Side-chain changes in a minibinder against a siderophore-interacting protein domain

The surface covered by the binder was a largely hydrophobic stretch of helices and loops, with acidic residues along one edge and a lysine-bearing strand along another. It belonged to the siderophore-interacting protein C-terminal domain-containing protein from Thermogemmatispora, and the binder was a helical minibinder of 77 residues. All structures and binding outcomes described here were computed, and none was measured.

Target sequence: MRCSLCTRAPRPLLSPQRGGRERGGALTLFFGDETALGLGLAFQAAHPQADLFRPVIEVSASEHPDVSTLFPQLTIIPRLDGQPGAAHLHWLEHEQEGINLAEQTFYLVGHAQSIQAIRQVLMQRYHLERQRLKTKPYWADGKRGL

Starting binder: DDDDDEEDLKELAKAAAEYASKSGVAKKLIEAAKKGIDSGSPKSYIKFLKENGKELSEEDKIAVSLIMFVAFIKHNS

Backbone model:
């Protein structure tokens, strides 16, 4: 019996690699924070080619060393000045290693305002097409009515 | 479209809970993880993983981390 997660989630989102650039395989990048760590790991584990699914997880700066030790296979980045999403923007500009961003698929999950800012940069500055972007906001600033 | 996103998140949280429940050590680990994160603080569940993570397989670390995701989604804030 096939697992429904394995059948449904990862395969439609990965493009077949058709001409393989020497540095630009078809990656899926998963951006989230501490609350999405398990989700990113589960998606990676469900992928037939786990090295083509890369979670980049923002965590508090004080917890960054501990989380990095617990999950040495993940890219863990420290939150900048307590500001959600700033570390992902910094990573896109300074830390990503030879990735042609316009050719990749992105999952952005978690903080709605961070997702909006990152989406804007990916589409405007890096020319990512909308169909390569998957967003799932589930928390936001201004929790007074929530 | 916003209603579709909320329904997608509920389905995702349900799939995550089902994934975690299939772990062979899941019940005892789930109870321990819940007690360790009942305060609702991200620091609490990082502390739990730090105290227990060296003994966990990769699959069990995923399961525990998914339980924390599901708990956060149920609080929905």
């Amino acid at each position: 019996m096939r697992c429904s997660l394995c059948t449904r989630a990862p395969r439609p989102l990965l493009s077949p690699q058709r001409g393989g650039r020497e540095r630009g395989g078809a990656l899926t990048l998963f951006f989230g924070d501490e609350t999405a760590l398990g989700l990113g790991l589960a998606f990676q584990a469900a992928h037939p080619q786990a090295d083509l699914f890369r979670p980049v997880i923002e965590v508090s700066a004080s917890e960054h060393p501990d989380v990095s030790t617990l999950f040495p296979q993940l890219t863990i980045i420290p939150r900048l000045d307590g500001q959600p999403g700033a570390a992902h923007l910094h990573w896109l500009e300074h830390e990503q290693e030879g990735i042609n961003l316009a050719e990749q698929t992105f999952y952005l999950v978690g903080h709605a305002q961070s997702i909006q800012a990152i989406r804007q940069v990916l589409m405007q500055r890096y020319h990512l097409e909308r169909q390569r972007l998957k967003t799932k906001p589930y928390w936001a600033d201004g929790k007074r009515g929530l | 479209d916003d209603d579709d996103d909320e329904e997608d998140l509920k389905e995702l949280a349900k799939a995550a809970a089902e994934y975690a429940s299939k772990s062979g050590v899941a019940k005892k680990l789930i109870e321990a993880a819940k007690k360790g994160i009942d305060s609702g603080s991200p620091k609490s569940y990082i502390k739990f993983l730090k105290e227990n993570g060296k003994e966990l397989s990769e699959e069990d670390k995923i399961a525990v981390s998914l339980i924390m995701f599901v708990a956060f989604i149920k609080h929905n804030s």

Each variant was made from the best design up to that point, called the parent. All changes were in the binder, and target residues are identified as such.

1. With D5Q+I62V introduced, the predicted affinity for the target fell sharply. In the parent, Ile62 on helix 4 lay against target Leu41, while Asp5 on helix 1 only grazed target Lys136. Valine removed a carbon from a hydrophobic contact, and glutamine removed a negative charge near a lysine. The variant could not be placed reliably on the target, so neither explanation could be checked.

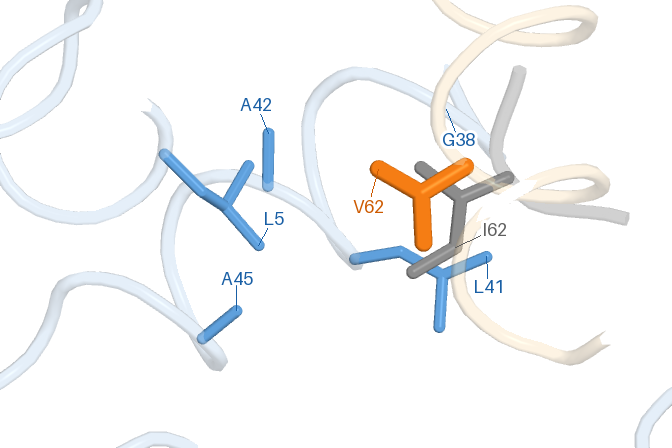
I62V beside target Leu41, Ala42 and Ala45, with the old side chain gray, the new one orange and target residues blue. In every panel, a dashed line is a polar contact in that particular model; the discussion ignores those that don't recur across predictions.

2. Y45F+S65L was predicted to make the binder far more potent at binding than the parent. On helix 3, Tyr45 had contacted target Glu34, and phenylalanine, lacking the hydroxyl, also reached target Thr35. On helix 4, Ser65 had only skimmed the surface, whereas leucine settled against target Leu37 and Gly38. Both changes plausibly improved nonpolar packing, although their contributions were not separated. This variant became the parent.

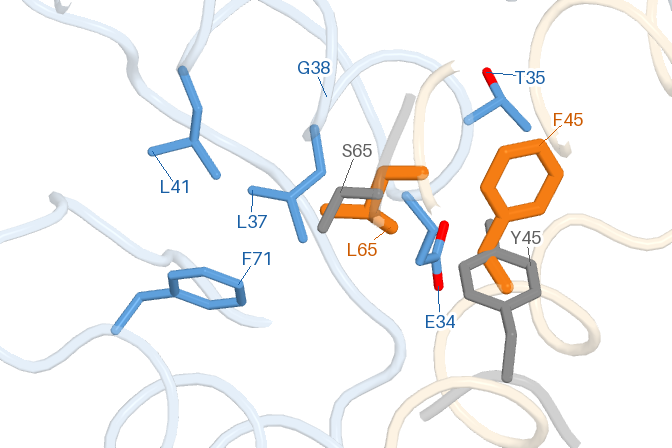
Y45F and S65L with target Glu34, Thr35, Leu37 and Gly38.

3. Against the target, the L9F+I46L variant performed far worse than the parent in the prediction. Phe9 on helix 1 met target Tyr138, just as leucine had. On helix 3, Leu46 kept target Glu34 and Val67 but lost isoleucine's contact with target Glu63. Moving the side chain's branch point may have spoiled the fit, but these modest differences hardly explained so large a drop.

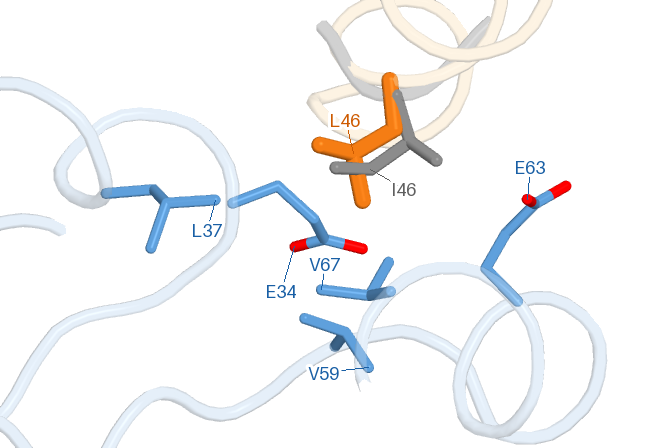
I46L with target Glu34, Glu63 and Val67.

4. Computed binding after L12K+K61L+F72N was far worse than that of the parent. Lys12 on helix 1 kept target Phe43 but lost target Leu39. On helix 4, Asn72 kept target Tyr138 but lost target Thr35 and Trp139, while Leu61 touched target Phe71 as lysine had. The binder shifted, probably because a charge and a small amide were poor replacements for hydrophobic side chains.

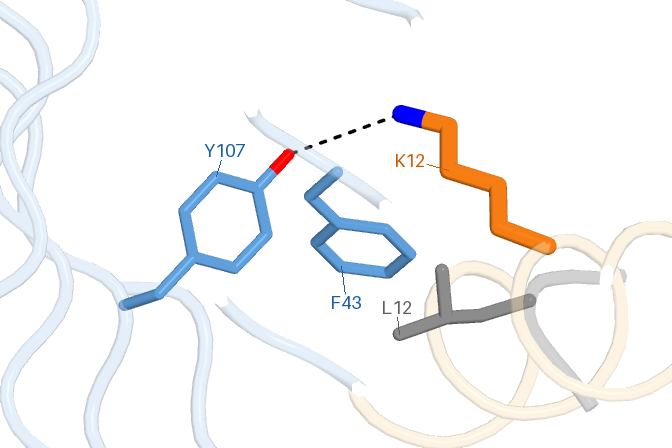
L12K near target Phe43 and Tyr107, with the old binder laid onto the new pose.

5. The model indicated that D1Q+E11M+L65A greatly weakened the interface. Positions 1 and 11 made no lasting target contact before or after. Alanine at 65 scarcely reached target Leu37 and Gly38, where leucine had rested, and the binder moved. Since glycine offers no side chain, the binder may have to supply the bulk at this spot.

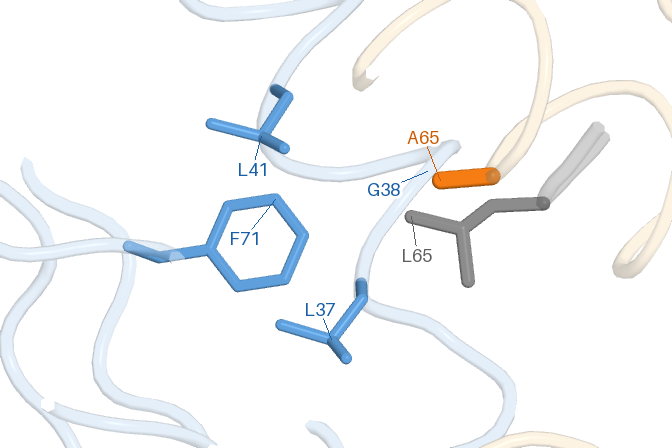
L65A with target Leu37, Gly38, Leu41 and Phe71.

6. With D8Y+N76W introduced, the modelled affinity fell. Tyr8 on helix 1 lay against target Tyr107 and Lys136 but could not form the salt bridge that aspartate had made to that lysine. At the end of helix 4, where asparagine had hardly engaged, Trp76 reached target Trp139 and Lys143. The added aromatic contacts apparently did not make up for the lost charge pair and the altered pose.

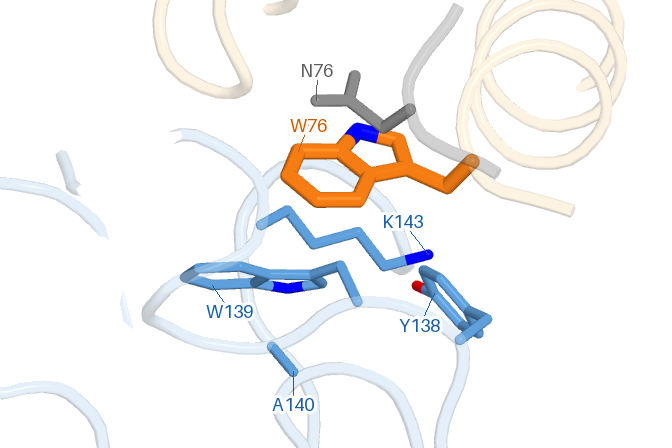
N76W with target Tyr138, Trp139 and Lys143.

7. F45E+L49M was expected to leave the binder far less potent at binding. Glu45 only brushed target Glu34 and Thr35, and Met49 only brushed target Leu70 and Phe71, all previously firm contacts of helix 3. The binder also shifted. A carboxylate beside target Glu34 probably brought repulsion, and flexible methionine may have filled leucine's place poorly.

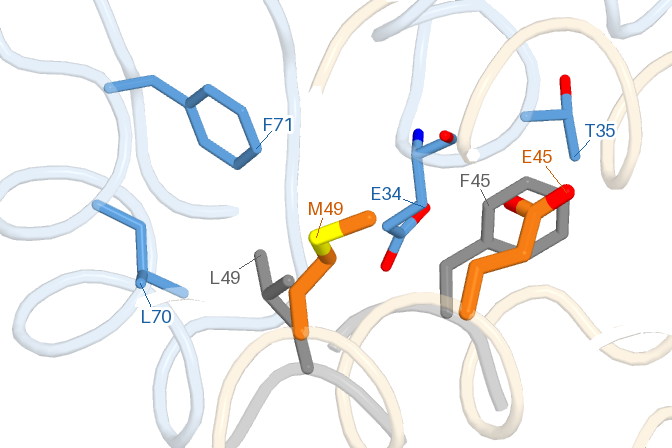
F45E and L49M with target Glu34, Thr35, Leu70 and Phe71.

8. The F45H+N76E variant was predicted to perform worse than the parent. In a shifted pose, His45 made no persistent contact, giving up target Glu34 and Thr35. Glu76 stayed as peripheral as asparagine had been, passing near target Arg144 without a salt bridge. The smaller, more polar ring at 45 seemed the likelier cause.

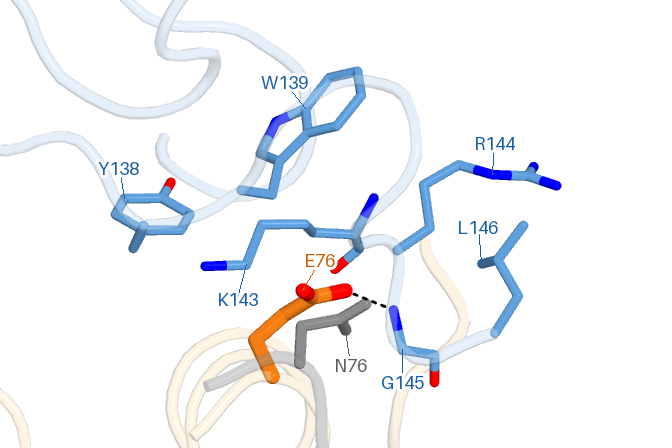
N76E with target Tyr138, Arg144 and Gly145.

9. Predicted binding after L12S+K50I+I73Q was far poorer than the parent's. Leu12 had covered target Leu39 and Phe43, Lys50 on helix 3 had paired with target Glu63 and Asp66, and Ile73 on helix 4 had leaned on target Tyr138. No dependable bound arrangement emerged for the variant. Making hydrophobic positions polar while removing a complementary charge presumably cost too much of the interface.

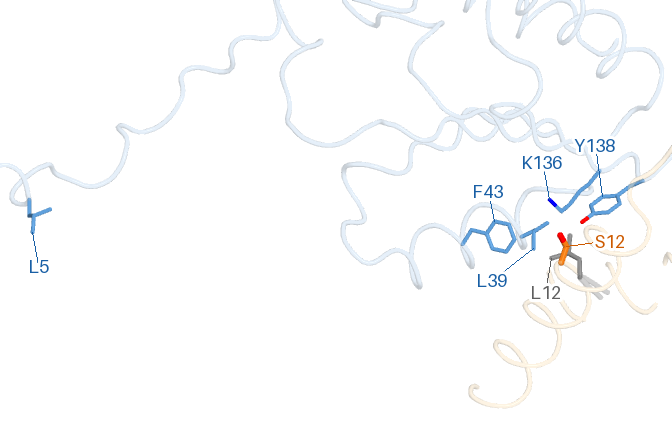
L12S with target Leu39 and Phe43.

10. According to the model, D5Q+E11S+K50R weakened the interface. Arg50 retained the salt bridge to target Asp66 but not the one to target Glu63, and the binder moved. Position 5 remained marginal and position 11 stayed clear of the target. Arginine preserved the charge, but its broad, flat tip may have suited this acidic patch less well than lysine's amine.

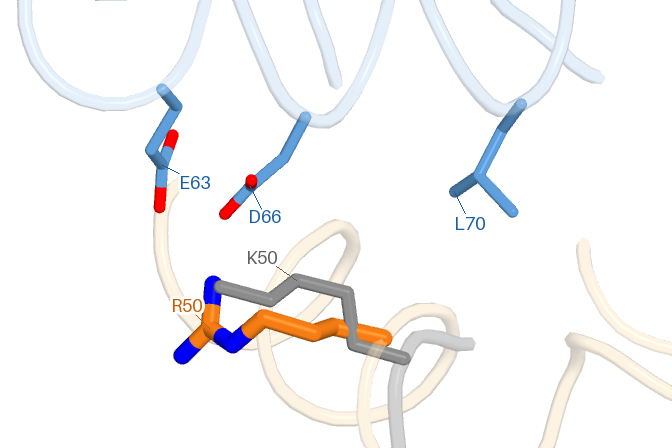
K50R with target Glu63, Asp66 and Leu70.

11. With I46W+N76Y introduced, the computed affinity dropped steeply. Trp46 added target Leu37 to isoleucine's contacts, and Tyr76 engaged target Arg144 and Gly145. However, the binder's Pro42 on helix 3 came away from target Glu34, Thr35 and Trp139. The larger rings may have gained their own contacts at the expense of a close fit nearby.

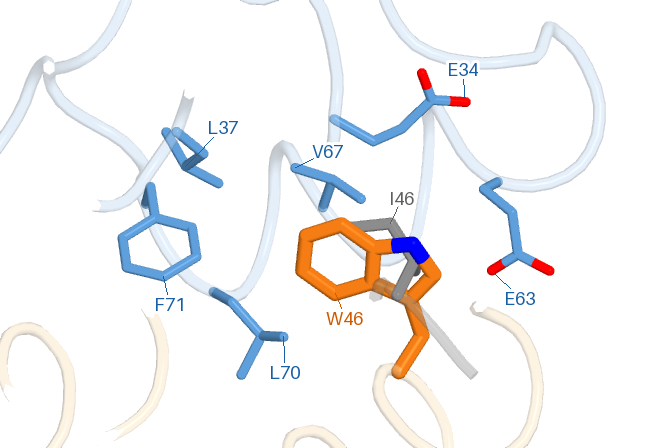
I46W with target Glu34, Leu37, Glu63 and Val67.

12. E18R+F45H was predicted to make binding much less potent. Position 18 on helix 1 had no stable target contact with either side chain. His45 held on to target Thr35 but lost target Glu34. This again suggested a preference for phenylalanine at 45, although the charge reversal at 18 could have acted indirectly.

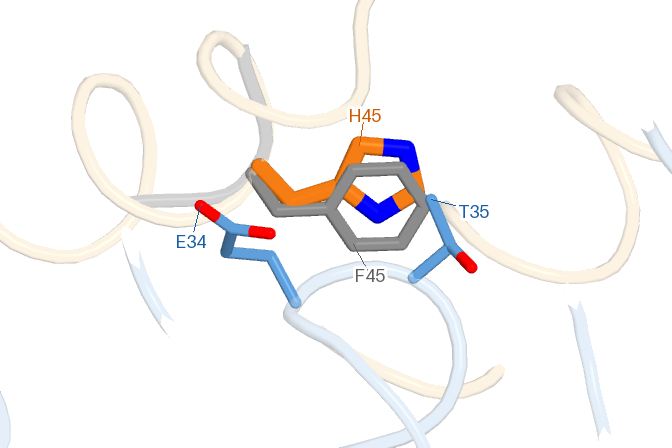
F45H with target Glu34 and Thr35.

13. The P42Y+L65Y+F72T variant performed far worse than the parent in the model. Tyr42 hydrogen-bonded to target Glu63 but abandoned proline's contacts with target Thr35 and Trp139. Tyr65 left target Leu37 for target Leu41 and Ala42, and Thr72 lost target Tyr138 and Trp139. The binder shifted and its Phe45 disengaged, suggesting that the redistributed bulk no longer matched the surface.

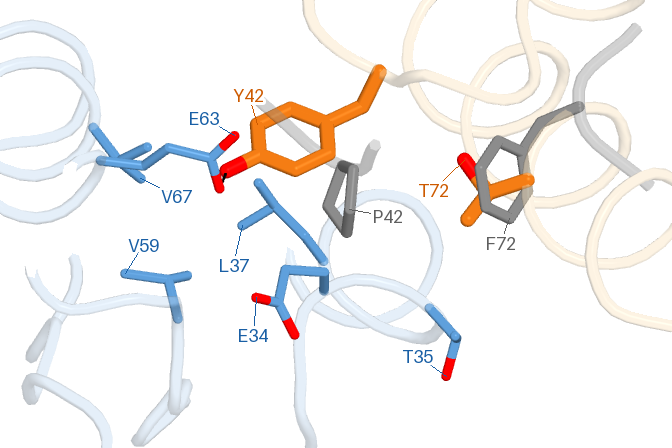
P42Y and F72T near target Glu34, Thr35 and Glu63, with the old binder laid onto the new pose.

14. Modelled binding after D8A+E59D+F69N was far weaker than the parent's. Ala8 still touched target Lys136 but lost the salt bridge, and position 59 on helix 4 stayed off the interface. Further along that helix, Asn69 kept target Tyr138 and gained a hydrogen bond to the backbone of target Thr35, but lost target Leu39. In the shifted pose, that bond evidently did not offset the losses.

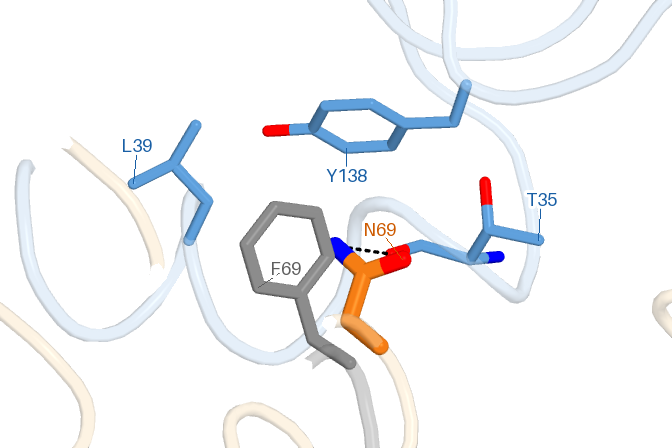
F69N with target Thr35, Leu39 and Tyr138.

15. The model indicated that A16L+P42R+F69H severely weakened the interface. Leu16 on helix 1, like alanine, found no regular partner. His69 kept target Leu39 and Tyr138 and added a hydrogen bond to the backbone of target Thr35. Arg42 lost target Glu34 and brought its positive charge close to target Arg79, making repulsion a plausible cause of the decline and the accompanying shift.

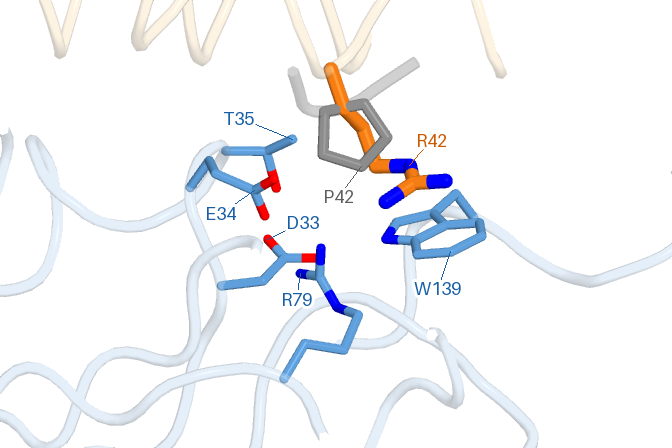
P42R with target Glu34, Thr35, Arg79 and Trp139.

16. With L9F+L66F+F69H introduced, the predicted affinity rose sharply. In a new pose, Phe9 exchanged leucine's contact with target Tyr138 for a broad strand surface comprising target Tyr107, Val109, Lys134, Thr135 and Lys136. Phe66 on helix 4 covered target Gly38 and Leu39, as leucine had. His69 again kept the ring contacts while hydrogen-bonding to the backbone of target Thr35. The binder's Asp8 lost its salt bridge to target Lys136, but its Asp5 gained one to target Arg130. L9F and F69H had each appeared in a losing variant, so the gain may have depended on L66F, on the combination, or on the absence of their earlier companions. This variant became the parent.

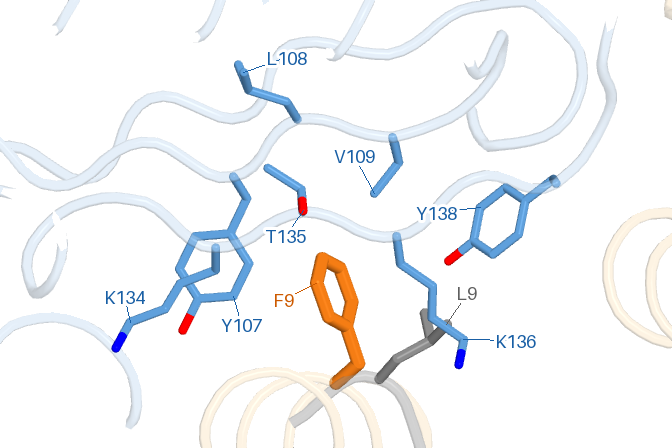
L9F near target Tyr107, Val109, Lys134 and Lys136, with the old binder laid onto the new pose.

17. D1P+F45Y was expected to leave the binder far less potent at binding than its new parent. Position 1, in the terminal loop, made only glancing contacts either way. Tyr45 lost target Thr35 and merely grazed target Glu34, and as the binder shifted, its Leu12 left target Phe30 and Leu39. The restored hydroxyl was probably hard to accommodate, in keeping with variant 2.

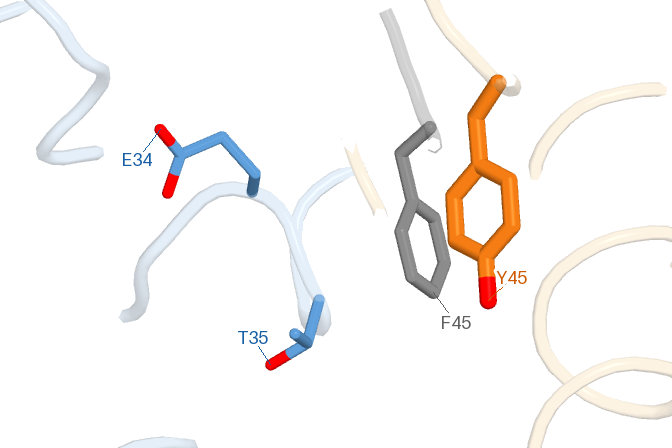
F45Y with target Glu34 and Thr35.

The best design overall was variant 16, which carried L9F+Y45F+S65L+L66F+F69H relative to the start. It was predicted to bind far better than the starting binder, with a confidently modelled interface.

Final binder: DDDDDEEDFKELAKAAAEYASKSGVAKKLIEAAKKGIDSGSPKSFIKFLKENGKELSEEDKIAVLFIMHVAFIKHNS

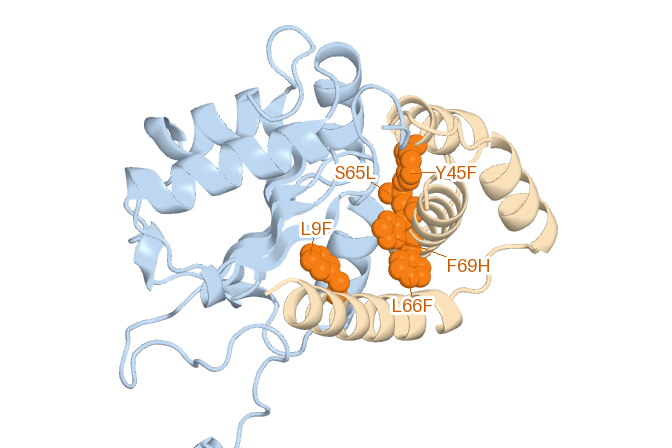
The whole final complex, with the target pale blue, the binder pale orange and side chains that differ from the start as orange spheres.

For this target, the predictions favored a hydrophobic centre on helix 4: Ile62, Leu65 and Phe66 over the target helix from Leu37 to Ala42, and Phe72 and Ile73 against target Tyr138. Between them, His69 combined ring packing with a backbone hydrogen bond. On helix 3, they favored Pro42 and a nonpolar ring, Phe45, beside target Glu34, with aliphatic Ile46 and Leu49 against target Val67, Leu70 and Phe71. On helix 1, Leu12 covered target Leu39 and Phe43, and Phe9 lay on the strands in the final combination. Complementary charges lined the edges, with Lys50 facing target Asp66 and the acidic start of helix 1 facing target Arg130, Lys134 and Lys136.

Because every variant combined changes, these preferences remained inferences. The predictions disfavored variants with small or polar replacements at binder positions 12, 65 and 72, polar groups at 45, a positive charge at 42, or large rings at 42, 46 and 76, even where those rings made new contacts.